The surface this antibody covers, on an Imm33 domain-containing immunity protein from an uncultured Capnocytophaga species, is a stretch of beta strands bearing isoleucines and aromatic rings, bordered by aspartates and glutamates. All structures and binding outcomes described here come from computation, with nothing measured.

The target is: MTNSICEAFHSAYVPIEENAPVICIGSLSEAPIYGSKITDWDENGEEFSIWYLTFGEEVAEETPEEVLTVTELLQQRPILSDFLHLEADFCFIIEADGSYDVFKDS

The starting antibody Fv is: VH: QVKLVQSGAEVKKPGASVKVSCKASGYTIISSYTAWVRQAPGQGLEWIGEIFPLLDVANYAQKFQGRATMTADTSTSTVYMELSSLRSEDTAVYYCARWRFDRRALRVWGQGTTVTVSS VL: DIQMTQSPSSLSASVGDRVTITCQASQDISKHLNWYQQKPGKAPKLLIYYASTLDSGVPSRFSGSGSGTDYTFTISSLQPEDIATYYCQQTDKRPYTFGGGTKVEIK

Predicted starting complex, target first:
Amino acid sequence: MTNSICEAFHSAYVPIEENAPVICIGSLSEAPIYGSKITDWDENGEEFSIWYLTFGEEVAEETPEEVLTVTELLQQRPILSDFLHLEADFCFIIEADGSYDVFKDS
Amino acid sequence: QVKLVQSGAEVKKPGASVKVSCKASGYTIISSYTAWVRQAPGQGLEWIGEIFPLLDVANYAQKFQGRATMTADTSTSTVYMELSSLRSEDTAVYYCARWRFDRRALRVWGQGTTVTVSS
Amino acid sequence: DIQMTQSPSSLSASVGDRVTITCQASQDISKHLNWYQQKPGKAPKLLIYYASTLDSGVPSRFSGSGSGTDYTFTISSLQPEDIATYYCQQTDKRPYTFGGGTKVEIK
Repeated sequence: MTNSICEAFHSAYVPIEENAPVICIGSLSEAPIYGSKITDWDENGEEFSIWYLTFGEEVAEETPEEVLTVTELLQQRPILSDFLHLEADFCFIIEADGSYDVFKDS
Repeated sequence: QVKLVQSGAEVKKPGASVKVSCKASGYTIISSYTAWVRQAPGQGLEWIGEIFPLLDVANYAQKFQGRATMTADTSTSTVYMELSSLRSEDTAVYYCARWRFDRRALRVWGQGTTVTVSS
Repeated sequence: DIQMTQSPSSLSASVGDRVTITCQASQDISKHLNWYQQKPGKAPKLLIYYASTLDSGVPSRFSGSGSGTDYTFTISSLQPEDIATYYCQQTDKRPYTFGGGTKVEIK
């Protein structure tokens, strides 16, 4: 299974569950959207990753944050559906006009 | 206002355990890493580990593996760090701090908890 | 573990002097390096993250630079309130280790 973002930027397609948690910082209506993954190991020694999204240009210590499921997030910002399948070492930015970039942050 | 408030000073004997609390206000601890850092008298800062309550994941520096245990109680917005088998060299001020993944830095710190281990 | 070698361990300077502190990492840390200020009896305060980005509200006399393994922290004109110990920290790979600290004093 693939999509145009994964193909264009040479990422494998990573399935994501509808109820997977996503950490969202800022108001979901704001732009730009910056996405990166937290990668870690669970108590069973299995690797996990979780999307960490920031909304808007300025992120302060008091900026609200919430945990949404993938389904809840995509109901509000459907443009993200093409980006959440990127491999863990990819990041993305989506501008207010819908333009975007995808890059590796190692 | 975002802040972290830690439990009070502790005096312990060698071989005992200590459990330090770190209560957060102004944000939710579930979606953030909380780090623990200590500082022995006259010494530098030493990273102990961190906990990510959303997935109940903790990471420890190798030196503390097996002796340090970090837990969280999201209902009280409190993170705990327990250090067992105390030795005199564990005498230090213990800090909790909020890890900001977007900055990869410790911006908000607790006031510190002095732990003294003496016979 | 990534070792952070910070130098000098202490320095004395006059008000208005330029102060430079360095940190060397045992491997490339991709600019994942922070600078903290700590005054006696207080928790550390974040000044700079990602090698060169000032945290909000930090005076512009503080700056950072570097890449790879070599990083520099500068106070362009030392002020009396800058008496403190300064620490670098790498946040590239766990454990997120600190440098040994630099105690800055006024002559």

Numbering runs sequentially along each chain, and antibody residues are marked heavy or light. Initially, CDR-H2 lies over the target's Ile23, Phe48 and Ile50, CDR-H3 arginines meet its Glu61 and Glu65, and light Arg94 pairs with its Asp40. Each mutant is built from and compared with the incumbent, the best design so far.

What happens when we change heavy Leu54 to Phe? The predicted effect is strongly negative. This CDR-H2 leucine rests against target Ile23 and Val67, whereas the mutant cannot be placed reliably on the target. Both side chains are hydrophobic, so the ring's size or shape is the likely problem.

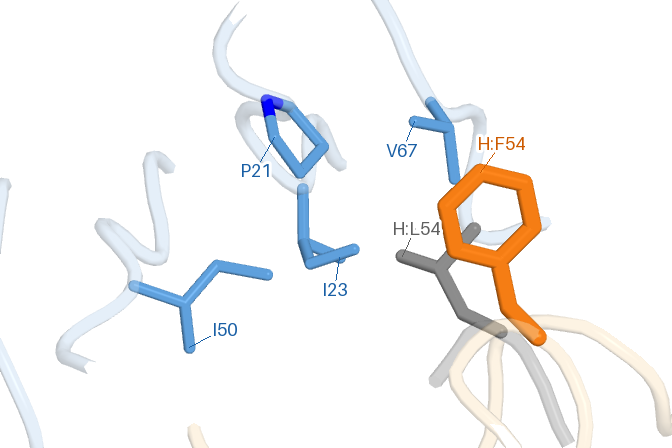
Heavy Leu54 to Phe, with the old side chain gray, the new one orange, and target Pro21, Ile23, Ile50 and Val67 blue. Here and below, any dashes link polar atoms that lie close in one sampled model; the discussion ignores those that don't recur across predictions.

How about heavy Arg98 to Trp together with heavy Arg107 to Lys, both in CDR-H3? This mutant is far inferior by the score. Both arginines form salt bridges with target Glu61, and heavy Arg98 also reaches target Glu65; after the mutations, no dependable complex emerges. Lysine keeps a charge and tryptophan does not, but their effects cannot be separated.

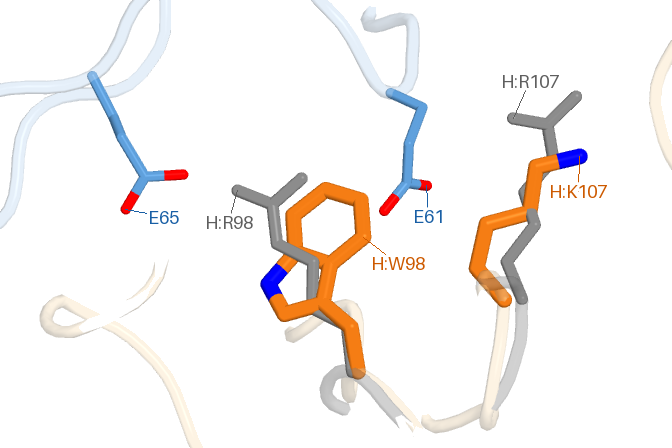
Heavy Arg98 to Trp and Arg107 to Lys, laid onto the incumbent's pose, near target Glu61 and Glu65.

Does light Ser30 to Pro make a difference? The score is essentially unchanged, so the incumbent stays. This CDR-L1 serine only grazes target Ser106, and proline has no lasting contact, suggesting a peripheral position.

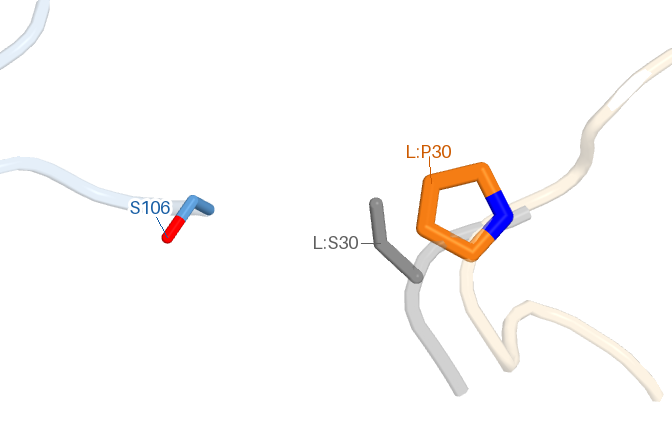
Light Ser30 to Pro beside target Ser106.

What does heavy Ser32 to Arg do in CDR-H1? The predicted effect is positive, and the mutant becomes the incumbent. Serine scarcely reaches target Glu65, while the long, cationic arginine forms salt bridges with both Glu61 and Glu65, plausibly explaining the gain. The antibody also shifts: heavy Phe101 picks up target Ile25, and heavy Arg100 loses its salt bridge to target Glu61.

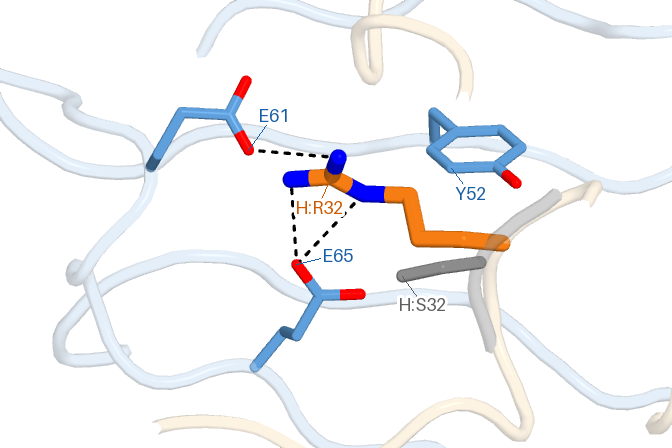
Heavy Ser32 to Arg with target Tyr52, Glu61 and Glu65.

And heavy Ile30 to Trp, in the same loop? By the score, it is inferior. Isoleucine brushes target Val67, but tryptophan finds no stable partner, and heavy Phe101 loses its packing against target Tyr52. The added bulk may disturb how the neighbouring loops sit.

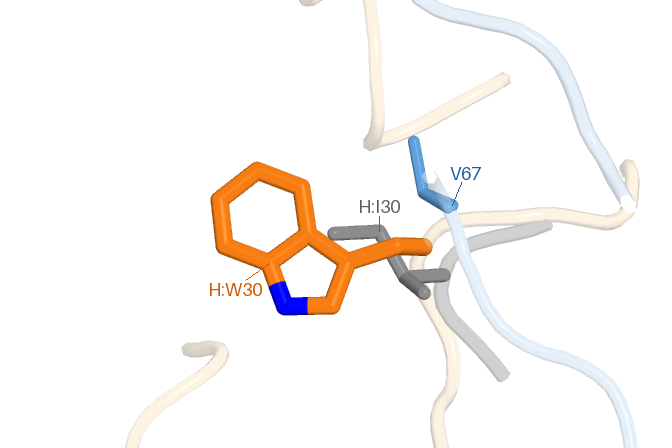
Heavy Ile30 to Trp near target Val67.

What if we combine heavy Leu55 to Tyr with heavy Trp99 to Arg? The pair is superior by the score, and both are carried forward. Tyrosine covers target Phe48 and Ile50 as leucine does, and neither residue at heavy 99, in CDR-H3, holds a steady contact here. Heavy Glu50 no longer sits close to target Asp40, which may relieve repulsion, but neither mutation can take sole credit.

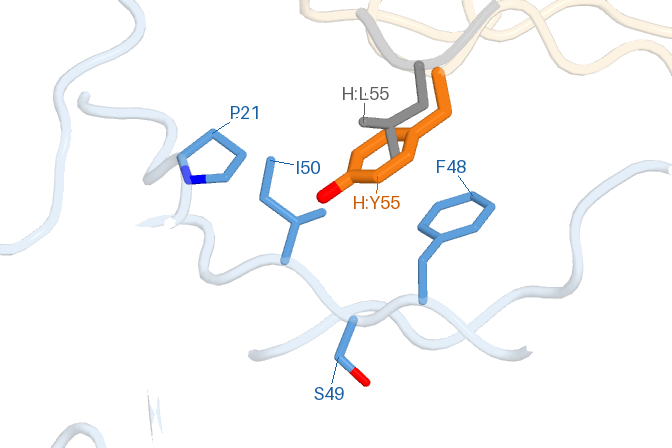
Heavy Leu55 to Tyr with target Pro21, Phe48, Ser49 and Ile50.

Where do heavy Tyr55 to Gly and heavy Arg103 to Tyr take us? Their predicted effect is large and negative. Glycine removes the side chain covering target Phe48 and Ile50, tyrosine removes the charge paired with target Asp105, and the mutant finds no convincing placement. Either loss could be responsible.

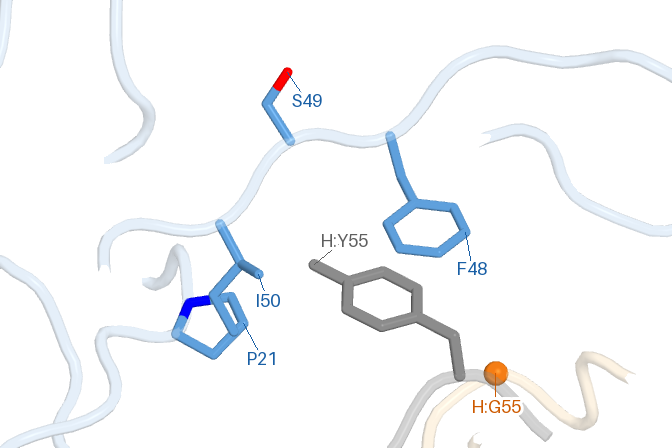
Heavy Tyr55 to Gly, laid onto the incumbent's pose, near target Pro21, Phe48 and Ile50.

How does heavy Ser31 to Asn fare? It proves far inferior by the score. This CDR-H1 serine sits against target Ile23 and hydrogen-bonds to target Glu65, with a backbone hydrogen bond to target Tyr52. The mutant's position is uncertain; asparagine, though also polar, may be too large for this niche.

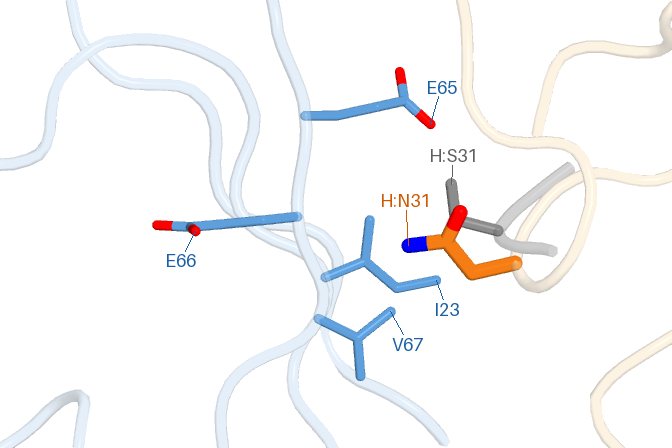
Heavy Ser31 to Asn, laid onto the incumbent's pose, near target Ile23, Glu65, Glu66 and Val67.

What comes of changing heavy Arg32 to Ser, the starting residue? The predicted effect is positive, giving a new incumbent. The arginine's salt bridges to target Glu61 and Glu65 disappear, but heavy Thr28, Leu54 and Tyr55 gain packing against target Glu65, Val67 and Pro21, respectively. With heavy Tyr55 and Arg99 now present, the smaller residue may let the loops settle better. A mutation's value evidently depends on its background.

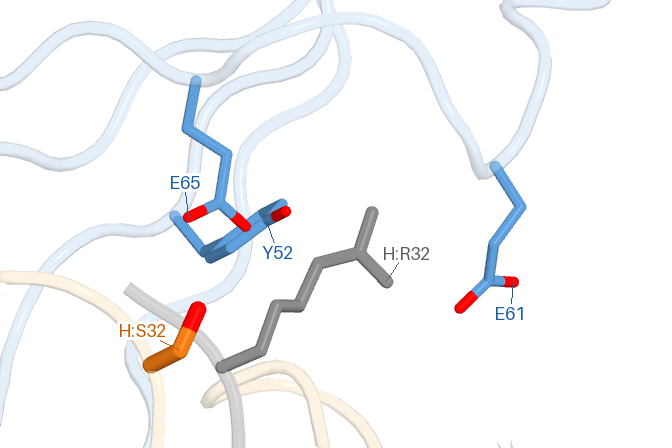
Heavy Arg32 to Ser with target Tyr52, Glu61 and Glu65.

What should we expect from heavy Tyr55 to Lys with heavy Ala58 to Val? The predicted effect is neutral, and neither is kept. Lysine loses target Pro21 but still lies against Phe48 and Ile50, presumably through its hydrocarbon stem. Valine, like alanine, only skims target Glu43.

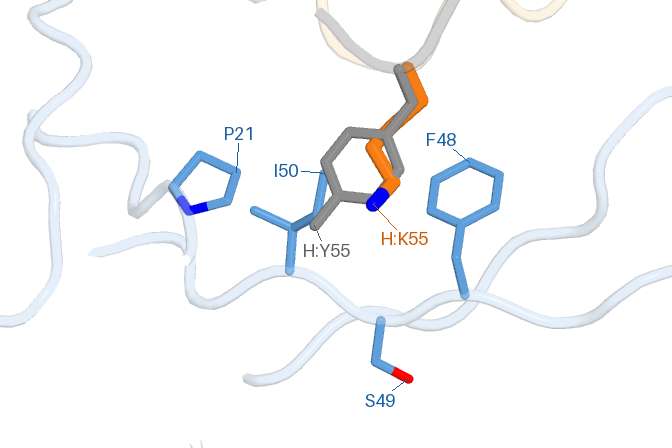
Heavy Tyr55 to Lys with target Pro21, Phe48, Ser49 and Ile50.

How does CDR-H3 respond to heavy Asp102 to Ile? The mutant is inferior by the score. Isoleucine retains contact with target Tyr52 and adds Ile38, but heavy Arg100 loses its hydrogen bond to target Tyr52 and its packing against Tyr52 and Glu61. Those losses may outweigh the new contacts.

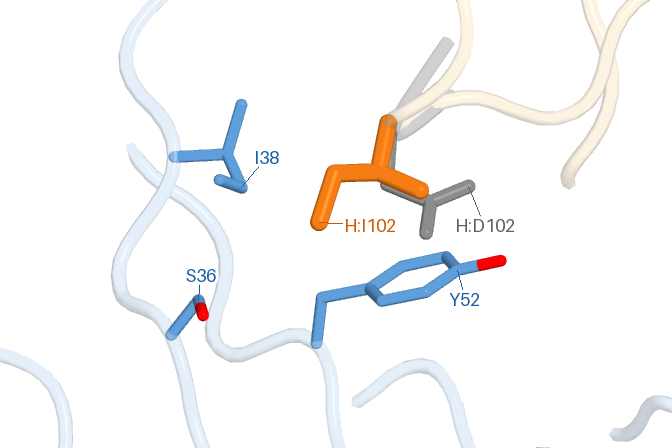
Heavy Asp102 to Ile with target Ser36, Ile38 and Tyr52.

What about heavy Gly26 to Asn alongside heavy Arg103 to Gln? The score hardly moves, and the incumbent remains. Heavy 26 stays at the margin, brushing target Pro64 instead of Glu62. Glutamine gains a hydrogen bond to target Glu61 while heavy Arg100 stops packing there, perhaps an even trade.

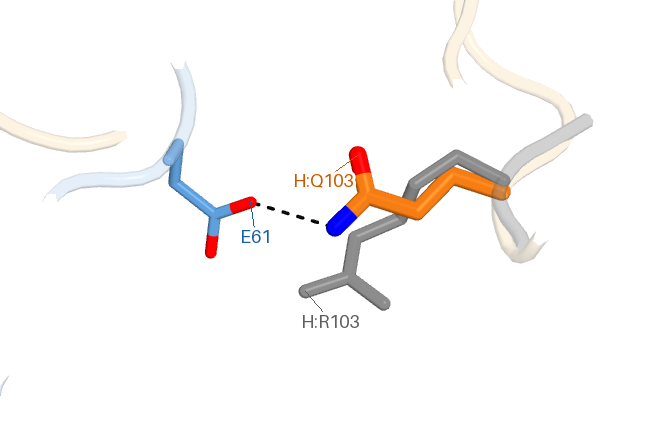
Heavy Arg103 to Gln beside target Glu61.

Does heavy Ile30 to Val matter? The predicted effect is negligible, so isoleucine stays. Isoleucine has no persistent contact here, and valine only grazes target Val67. This edge position seems to tolerate a small trim better than the bulk of tryptophan.

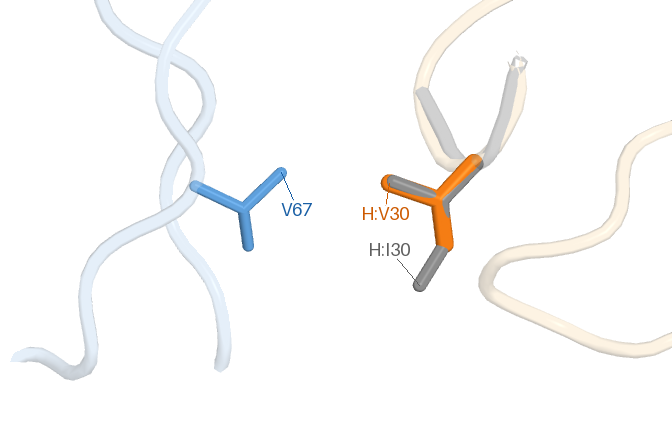
Heavy Ile30 to Val near target Val67.

What follows from heavy Tyr33 to Phe? The mutant is about level by the score and is not adopted. Removing the hydroxyl from this CDR-H1 ring removes its hydrogen bond to target Asp40, suggesting that this bond contributes little overall.

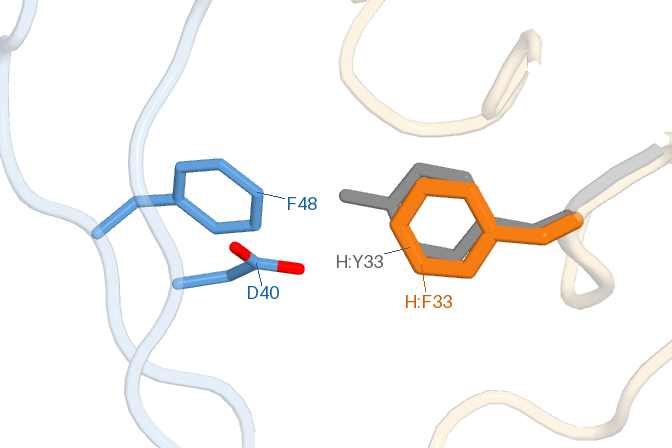
Heavy Tyr33 to Phe with target Asp40 and Phe48.

And if we pair heavy Ser31 to His with heavy Tyr55 to Trp? The predicted effect is sharply negative. Serine's contacts with target Ile23 and Glu65, and tyrosine's with Pro21, Phe48 and Ile50, give way to an unreliable model of the complex. Crowding at heavy 31 would fit the asparagine result, though tryptophan may also contribute.

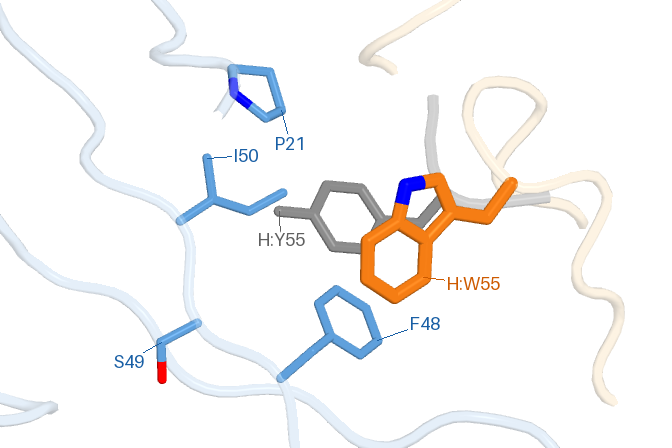
Heavy Tyr55 to Trp, laid onto the incumbent's pose, near target Pro21, Phe48 and Ile50.

What do heavy Ala58 to Lys and light Arg94 to Phe do together? By the score, the mutant is inferior. Heavy 58 remains only just in reach of target Glu43. In CDR-L3, phenylalanine gives up arginine's salt bridge to target Asp40 and hydrogen bond to the backbone of target Trp41. That looks the likelier cause, although it is not tested alone.

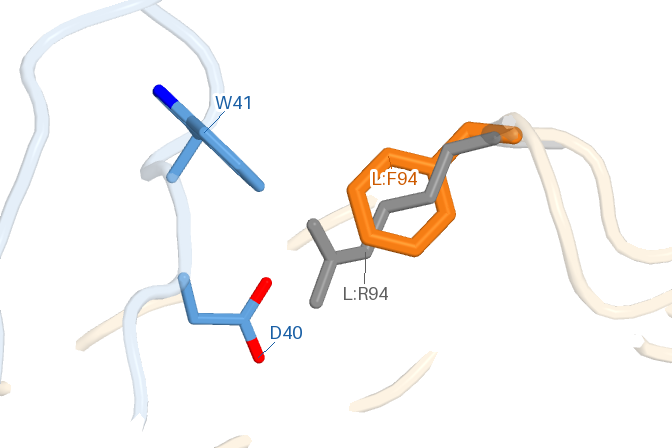
Light Arg94 to Phe with target Asp40 and Trp41.

The best design overall carries just heavy Leu55 to Tyr and heavy Trp99 to Arg. It is far superior to the start by the score, and in its confidently predicted interface heavy Arg99 forms a salt bridge with target Asp40.

Its sequence is: VH: QVKLVQSGAEVKKPGASVKVSCKASGYTIISSYTAWVRQAPGQGLEWIGEIFPLYDVANYAQKFQGRATMTADTSTSTVYMELSSLRSEDTAVYYCARRRFDRRALRVWGQGTTVTVSS VL: DIQMTQSPSSLSASVGDRVTITCQASQDISKHLNWYQQKPGKAPKLLIYYASTLDSGVPSRFSGSGSGTDYTFTISSLQPEDIATYYCQQTDKRPYTFGGGTKVEIK

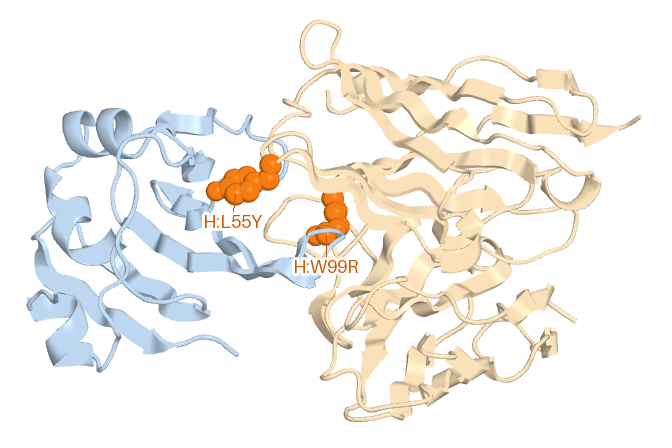
The final complex, with the target pale blue, the antibody pale orange, and side chains that differ from the start as orange spheres.

So what does this target want? The predictions favor hydrophobic cover for its strands, with heavy Phe52, Leu54, Tyr55 and Phe101 spread over target Pro21, Ile23, Phe48 and Ile50. Heavy 54 prefers leucine to phenylalanine, while heavy 55 appears to need a side chain long enough to pack, not necessarily an aromatic one. They also favor positive charge along the acidic border: heavy Arg98 and Arg100 at target Glu65 and Glu61, and heavy Arg99 and light Arg94 at target Asp40.

In this background, the models prefer small serines at heavy 31 and 32 and aspartate at heavy 102. They argue against added bulk at heavy 30, 31 and 54 and, less certainly because those mutations come in pairs, against glycine at heavy 55 or replacing salt-bridging arginines with aromatic rings.